# Side-chain swaps in a nanobody against a Spartinivicinus HEPN domain-containing protein

Target, the HEPN domain-containing protein from Spartinivicinus: MHTSLTKAELDRALIKATEMWEKSDDSDYLAKSLLYHNQLVKELDAVYKAAKLYLHSGNGAKEHTKLIRAIDKVEQIEPIKKW

Starting nanobody, numbered sequentially along its chain: QVQLQESGGGLVQAGGSLRLSCAASGNTSSISEMGWYRQAPGKERELVASIHKGRYTYYADSVKGRFTISRDNAKNTVYLQMNSLKPEDTAVYYCAALVPRGLNEEYENDDEYDYWGQGTQVTVSS

Structure prediction before any mutation:
Amino acid sequence: MHTSLTKAELDRALIKATEMWEKSDDSDYLAKSLLYHNQLVKELDAVYKAAKLYLHSGNGAKEHTKLIRAIDKVEQIEPIKKW
Amino acid sequence: QVQLQESGGGLVQAGGSLRLSCAASGNTSSISEMGWYRQAPGKERELVASIHKGRYTYYADSVKGRFTISRDNAKNTVYLQMNSLKPEDTAVYYCAALVPRGLNEEYENDDEYDYWGQGTQVTVSS
Repeated sequence: MHTSLTKAELDRALIKATEMWEKSDDSDYLAKSLLYHNQLVKELDAVYKAAKLYLHSGNGAKEHTKLIRAIDKVEQIEPIKKW
Repeated sequence: QVQLQESGGGLVQAGGSLRLSCAASGNTSSISEMGWYRQAPGKERELVASIHKGRYTYYADSVKGRFTISRDNAKNTVYLQMNSLKPEDTAVYYCAALVPRGLNEEYENDDEYDYWGQGTQVTVSS
């Protein structure tokens, strides 16, 4: 995907999504979906960055620890339920 | 609070074996990661081995194939089996444990642990 997103655009969208969620104005689950995926992407990005550092370190102890802890945070996010 | 108590250190001849134990007491149900560090005189403390949730292990290159970390969750105890010991393994060995950070919390350091034992001396004579 070639379309970039600025920090300001994302922050504005997250503010609006939070308002929609707090007002129970989210019958199509747009706000819920955005808030969920924003958190998931943040934690997955941390895993991606930690994995690259680990591979470049050649079995670095600190890099291994950082990677495992990032994975642990992803595992704290509840998966999408089928029903 | 969690308290960690190491045992099993001592004097051993090169080529010998020792088994270190680290017993955790207190509020231990939340501990996700435990590890062994060592520090020789005049050297920085280094991670020797760690175990996360009983599944993911790390070993320093200097001990791979000789040391094995394991965890007995029923006893809240982690073990370090040390085989084929060398004089270079001489150090004070420390047990460490971590309570996992939640989604809205950050780790300050890559080697941050919340609880540390007092250390046990391992001396390997040639």

Every structure and binding outcome described here was predicted by computer rather than measured.

## Y58->K and E112->K

Binder Y58, in CDR2, lay against target N59, A61 and H64, hydrogen-bonding to the backbone at N59 and A61. In CDR3, the backbone of E112 bonded to target R69. The double mutant was predicted to leave the binder just as able to bind, so the starting design remained the running best. K58 hydrogen-bonded to target T65, perhaps offsetting the lost ring, while K112 found no lasting partner.

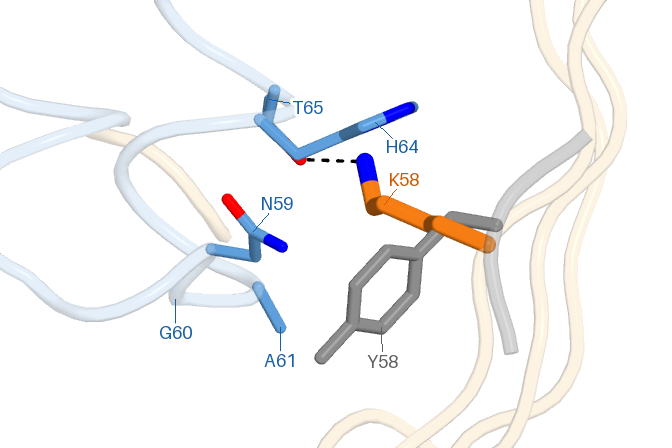
Y58->K with target N59, G60, A61, H64 and T65, showing the old side chain in gray, the new in orange and the target in blue. The close-ups each come from a single predicted structure, whose polar contacts are dashed; the description keeps to bonds found in a majority of the models.

## Y56->F and Y59->N

In CDR2, Y56 rested on target I68, and Y59 only grazed target N59. Under these swaps, predicted binding was essentially unaffected, and neither was kept. F56 still lay on I68, suggesting that the hydroxyl was dispensable. The binder's new asparagine bonded to target N59 through its backbone.

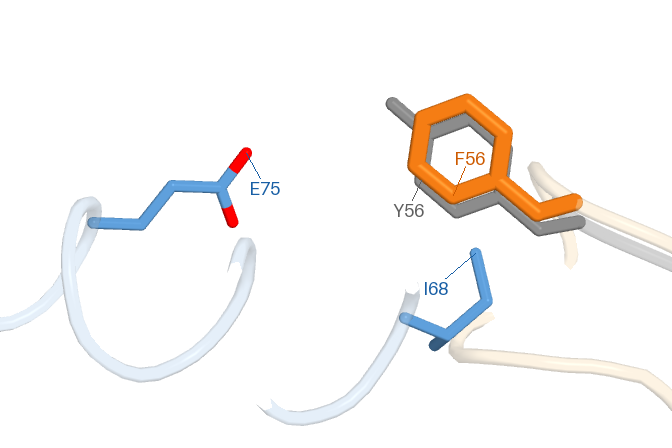
Y56->F with target I68 and E75.

## H52->D and L98->S

H52 in CDR2 touched target I68 and D72, while L98 in CDR3 leaned on target R69. For this mutant, the model expected binding to fall sharply, and it was dropped. No reliable pose emerged. An aspartate might be repelled by D72, and serine offers less packing surface than leucine, but either swap could have been responsible.

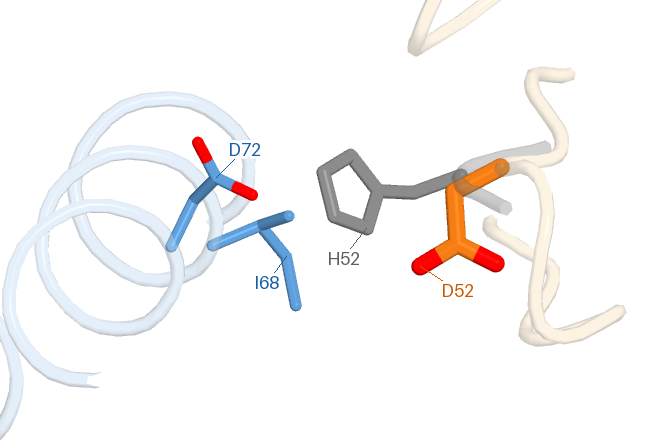
H52->D, overlaid on the earlier design's pose, with target I68 and D72.

## E106->L

E106 in CDR3 merely brushed target K73. The E106->L variant was predicted to be far less able to bind and was discarded. The model could not place it with confidence, and so faint a contact does not explain the loss. The glutamate may have supported the loop's shape or complemented the nearby positive charge.

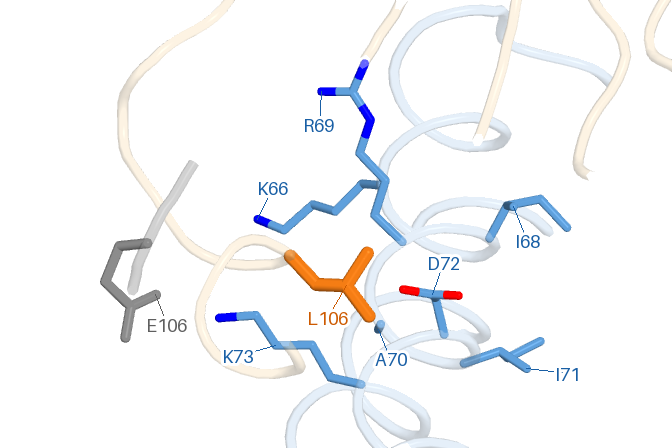
E106->L, overlaid on the earlier design's pose, with target residues including K66, R69, D72 and K73.

## E33->K and G102->F

E33 in CDR1 formed a salt bridge with target R69, and the backbone of G102 in CDR3 bonded to target K73. Under this pair, predicted binding was worse, so the starting design stayed. The pose was uncertain. Lysine could have been repelled by R69, or phenylalanine could have crowded the loop.

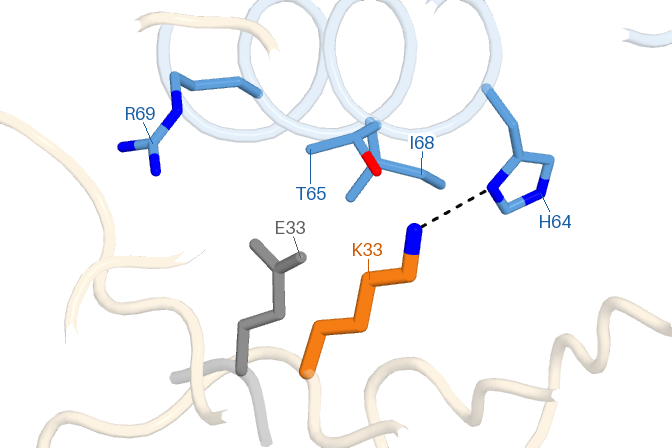
E33->K with target H64, T65, I68 and R69.

## E33->M and E105->G

E33 was again swapped out of its salt bridge with target R69, this time alongside CDR3 residue E105, whose backbone bonded to target K73. The model expected binding to rise, and this mutant became the running best.

M33 settled against target H64 and I68, while G105 scarcely reached K73. Binder V99 gained a backbone bond to R69, and R101 lay against that arginine despite their like charges. Binder K53 lost its salt bridge to target D72, and G102 its bond to K73. Methionine's flexible, nonpolar chain plausibly suited the surface around I68, though the glycine may also have helped by letting CDR3 rearrange.

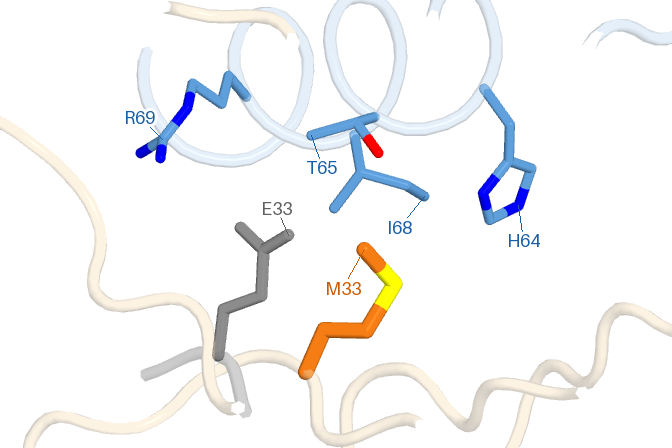
E33->M with target H64, T65, I68 and R69.

## G102->P and Y107->S

In the running best, G102 only skimmed target K73 and Q76, while Y107, also in CDR3, lay on K73 and hydrogen-bonded to it. The mutant was predicted to be better able to bind, and both swaps were carried forward. P102 remained marginal and S107 had no stable contact, so the contacts do not explain the gain. Proline may have stiffened the loop in a useful shape.

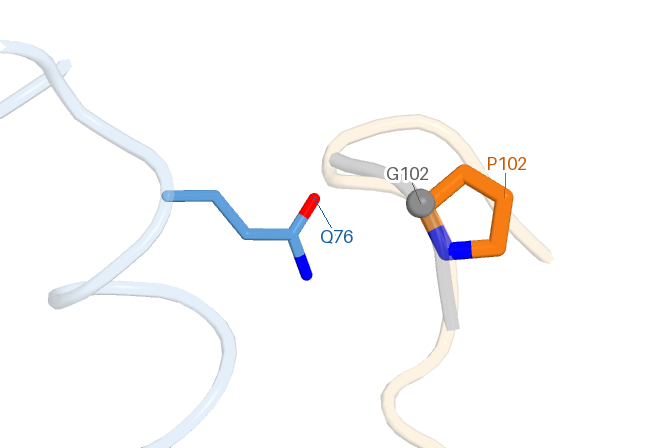
G102->P with target Q76.

## S50->D and Y58->R

S50 in CDR2 grazed target H64. Y58 lay on target A61 and H64 and bonded to the backbone at N59 and A61. Under these swaps, modelled binding was much worse, and both were rejected. D50 hardly touched H64, and R58 engaged H64 alone. Binder M33 lost H64, and H52 lost target I68 and its hydrogen bond to D72. The new charges may have unsettled the surrounding packing.

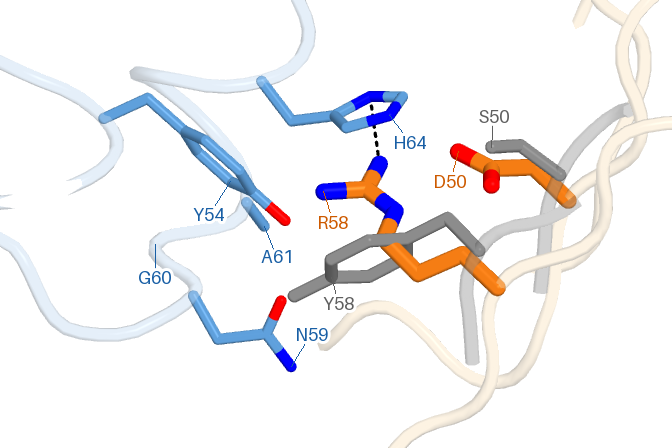
Y58->R and S50->D with target Y54, N59, G60, A61 and H64.

## L98->V and D110->I

In CDR3, L98 rested on target R69, while D110 touched target K66 and bonded to R69 through its backbone. The model expected binding to hold, leaving the running best unchanged. V98 still met R69, and I110 kept the backbone bond while lying against both K66 and R69. Binder V99 and R101 lost contacts with R69, and M33 with H64, so gains and losses may have cancelled.

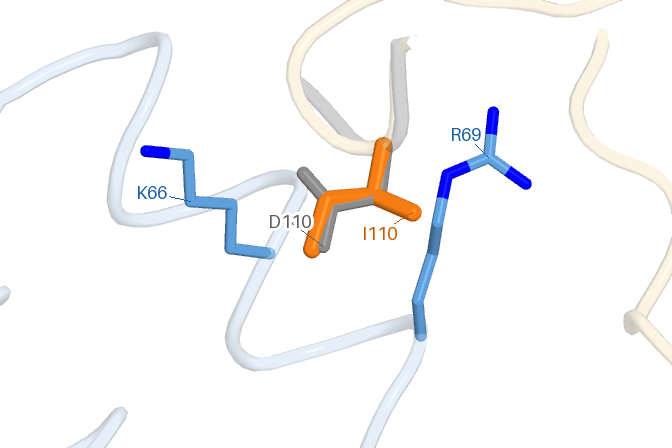
D110->I with target K66 and R69.

## Y58->N and L98->Y

Y58 covered the target patch around A61 and H64, and L98 sat against target R69. This mutant was predicted to be much less able to bind and was set aside. It had no dependable pose. Asparagine may have covered too little of the patch, or tyrosine may have been too bulky beside R69.

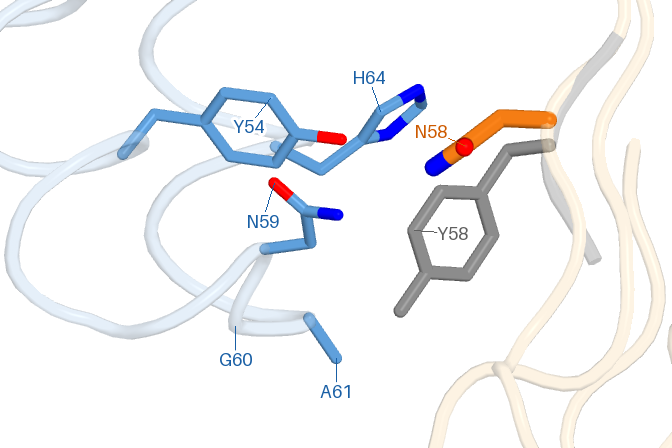
Y58->N with target Y54, N59, G60, A61 and H64.

## H52->Y and V99->Y

H52 touched target I68 and hydrogen-bonded to D72, while the backbone of V99 in CDR3 bonded to target R69. Under the two tyrosines, predicted binding was far worse, and neither was adopted. Yet those interactions survived, and Y52 also reached target I71. The contacts leave this result unexplained, although the added bulk might have strained the loops.

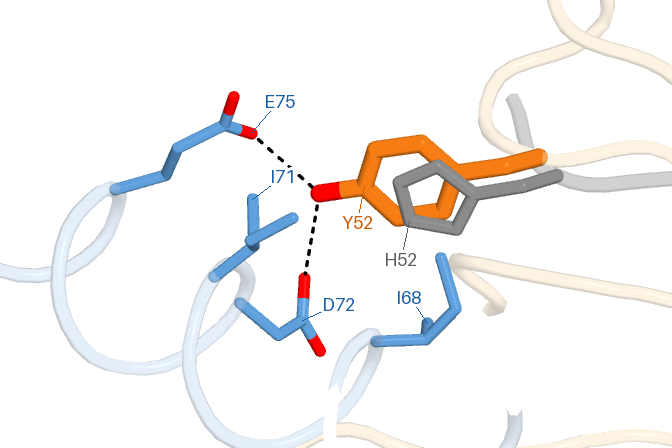
H52->Y with target I68, I71, D72 and E75.

## Y58->W

Y58, with its ring on target A61 and H64 and its bonds to the backbone at N59 and A61, was now swapped alone. The model expected binding to rise, making this the new running best. W58 spread across target Y54, N59, A61 and H64 and hydrogen-bonded to Y54 and N59. Binder D61, in the framework, and the backbone of binder Y59 also gained bonds to target N59. The broad indole probably covered this junction of helix and loop more fully while still offering a hydrogen-bond donor.

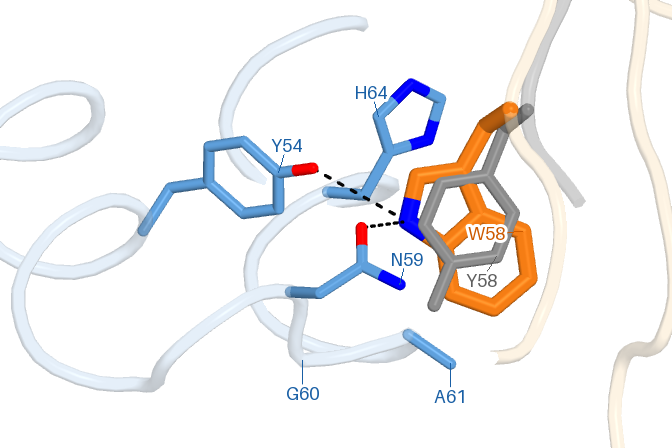
Y58->W with target Y54, N59, G60, A61 and H64.

## W58->T

W58 spanned target Y54, N59, A61 and H64. The W58->T variant was predicted to be less able to bind, so tryptophan stayed. T58 touched and bonded to H64 only, and binder Y59 and D61 lost their bonds to target N59. Threonine was probably too short to bridge the patch.

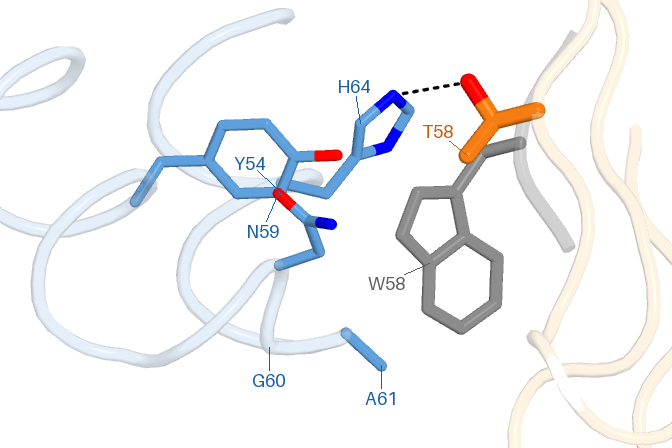
W58->T with target Y54, N59, G60, A61 and H64.

## Y59->W

Binder Y59 bonded to target N59 through its backbone. Under Y59->W, computed binding was about the same, and the tyrosine was retained. W59 made the same bond, which suggests that a larger ring had nothing more to reach.

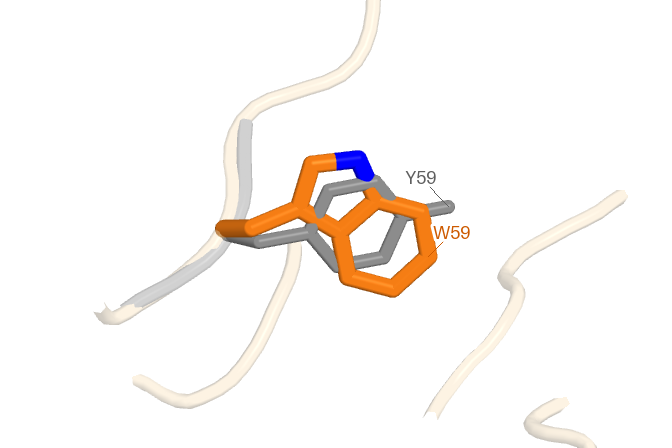
Y59->W, with no target residue near enough to be drawn.

## S32->T and L103->V

S32 in CDR1 hydrogen-bonded to target D72, and L103 in CDR3 nestled among target E43, K73, Q76 and I77. The model expected binding to hold, and the running best stood. T32 kept the bond and added packing against D72. V103 touched target Q39, E43 and Q76 but gave up K73 and I77. Both swaps preserved the side chain's character, which probably made them tolerable.

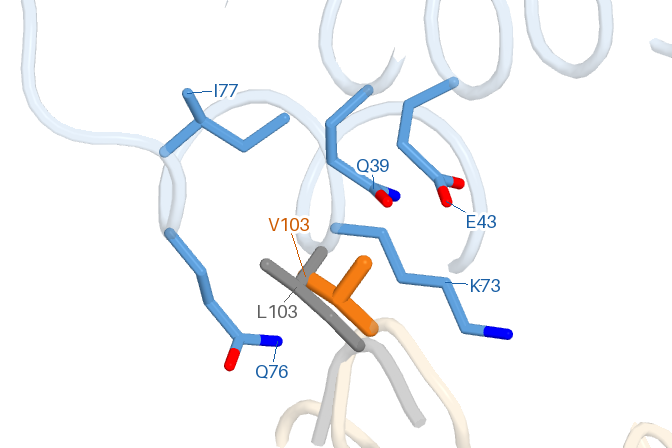
L103->V with target Q39, E43, K73, Q76 and I77.

## S50->D and Y59->V

S50 lightly touched target H64, and the backbone of binder Y59 bonded to target N59. The mutant was predicted to be less able to bind and was not kept. D50 now pressed against H64 and bonded to it, but V59 had no persistent contact. Binder M33 lost H64, H52 its bond to target D72, and K53 its salt bridge to target E75. Aspartate may have displaced its neighbours, though valine's share of the loss is unknown.

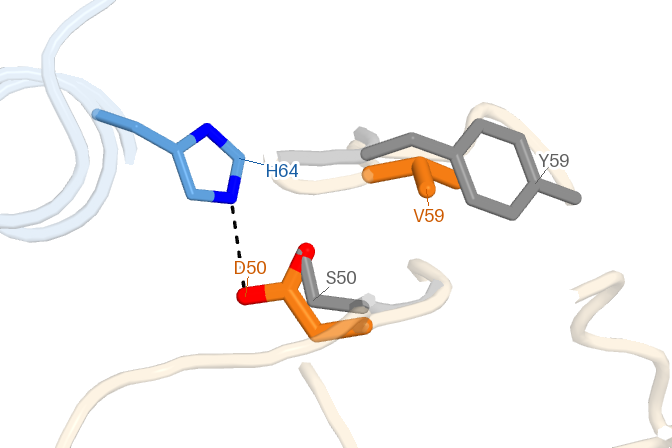
S50->D and Y59->V with target H64.

## S50->A

S50, at the fringe of target H64, was swapped alone. Under S50->A, predicted binding was largely unaffected, so serine remained. A50 made no regular contact. Binder L98 gained target I68, while M33 lost H64 and H52 lost I68 and D72. The serine hydroxyl apparently mattered little, and these neighbouring contacts could shift without a clear cost.

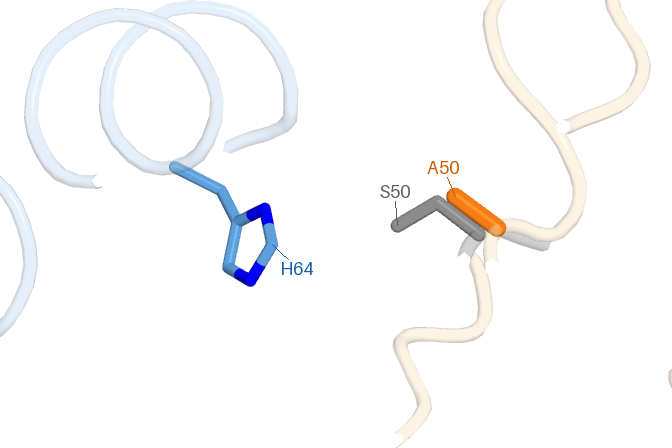
S50->A with target H64.

## The final design

The best design overall carried E33->M, Y58->W, G102->P, E105->G and Y107->S. It was predicted to bind far better than the start, with moderate confidence in the modelled interface.

Final sequence: QVQLQESGGGLVQAGGSLRLSCAASGNTSSISMMGWYRQAPGKERELVASIHKGRYTWYADSVKGRFTISRDNAKNTVYLQMNSLKPEDTAVYYCAALVPRPLNGESENDDEYDYWGQGTQVTVSS

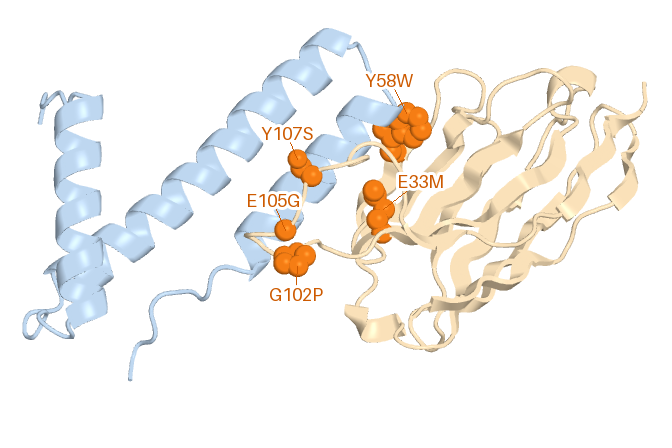
The final complex, with the target in pale blue, the binder in pale orange and the side chains that differ from the start as orange spheres.

## What this target wants

The predictions favored a broad aromatic at binder position 58, over target Y54, N59, A61 and H64. Tryptophan there was the only gain traced to a single swap. They also favored methionine at 33, facing target H64 and I68, and a CDR3 with P102, G105 and S107, although these swaps came in pairs.

In the final model, binder S32 and H52 supplied hydrogen bonds to target D72, and K53 paired with target E75. CDR3 held target R69 through L98, a salt bridge from D114 and the backbones of V99, D110 and E112, while L103 lay beside target Q76 and I77. Modest aliphatic side chains appeared to suit 98 and 103, and serine or alanine suited 50.

The predictions argued against threonine at 58 and leucine in place of E106. Paired swaps also cast doubt, less firmly, on lysine at 33, aspartate at 50, aspartate or tyrosine at 52, arginine or asparagine at 58, and serine or tyrosine at 98.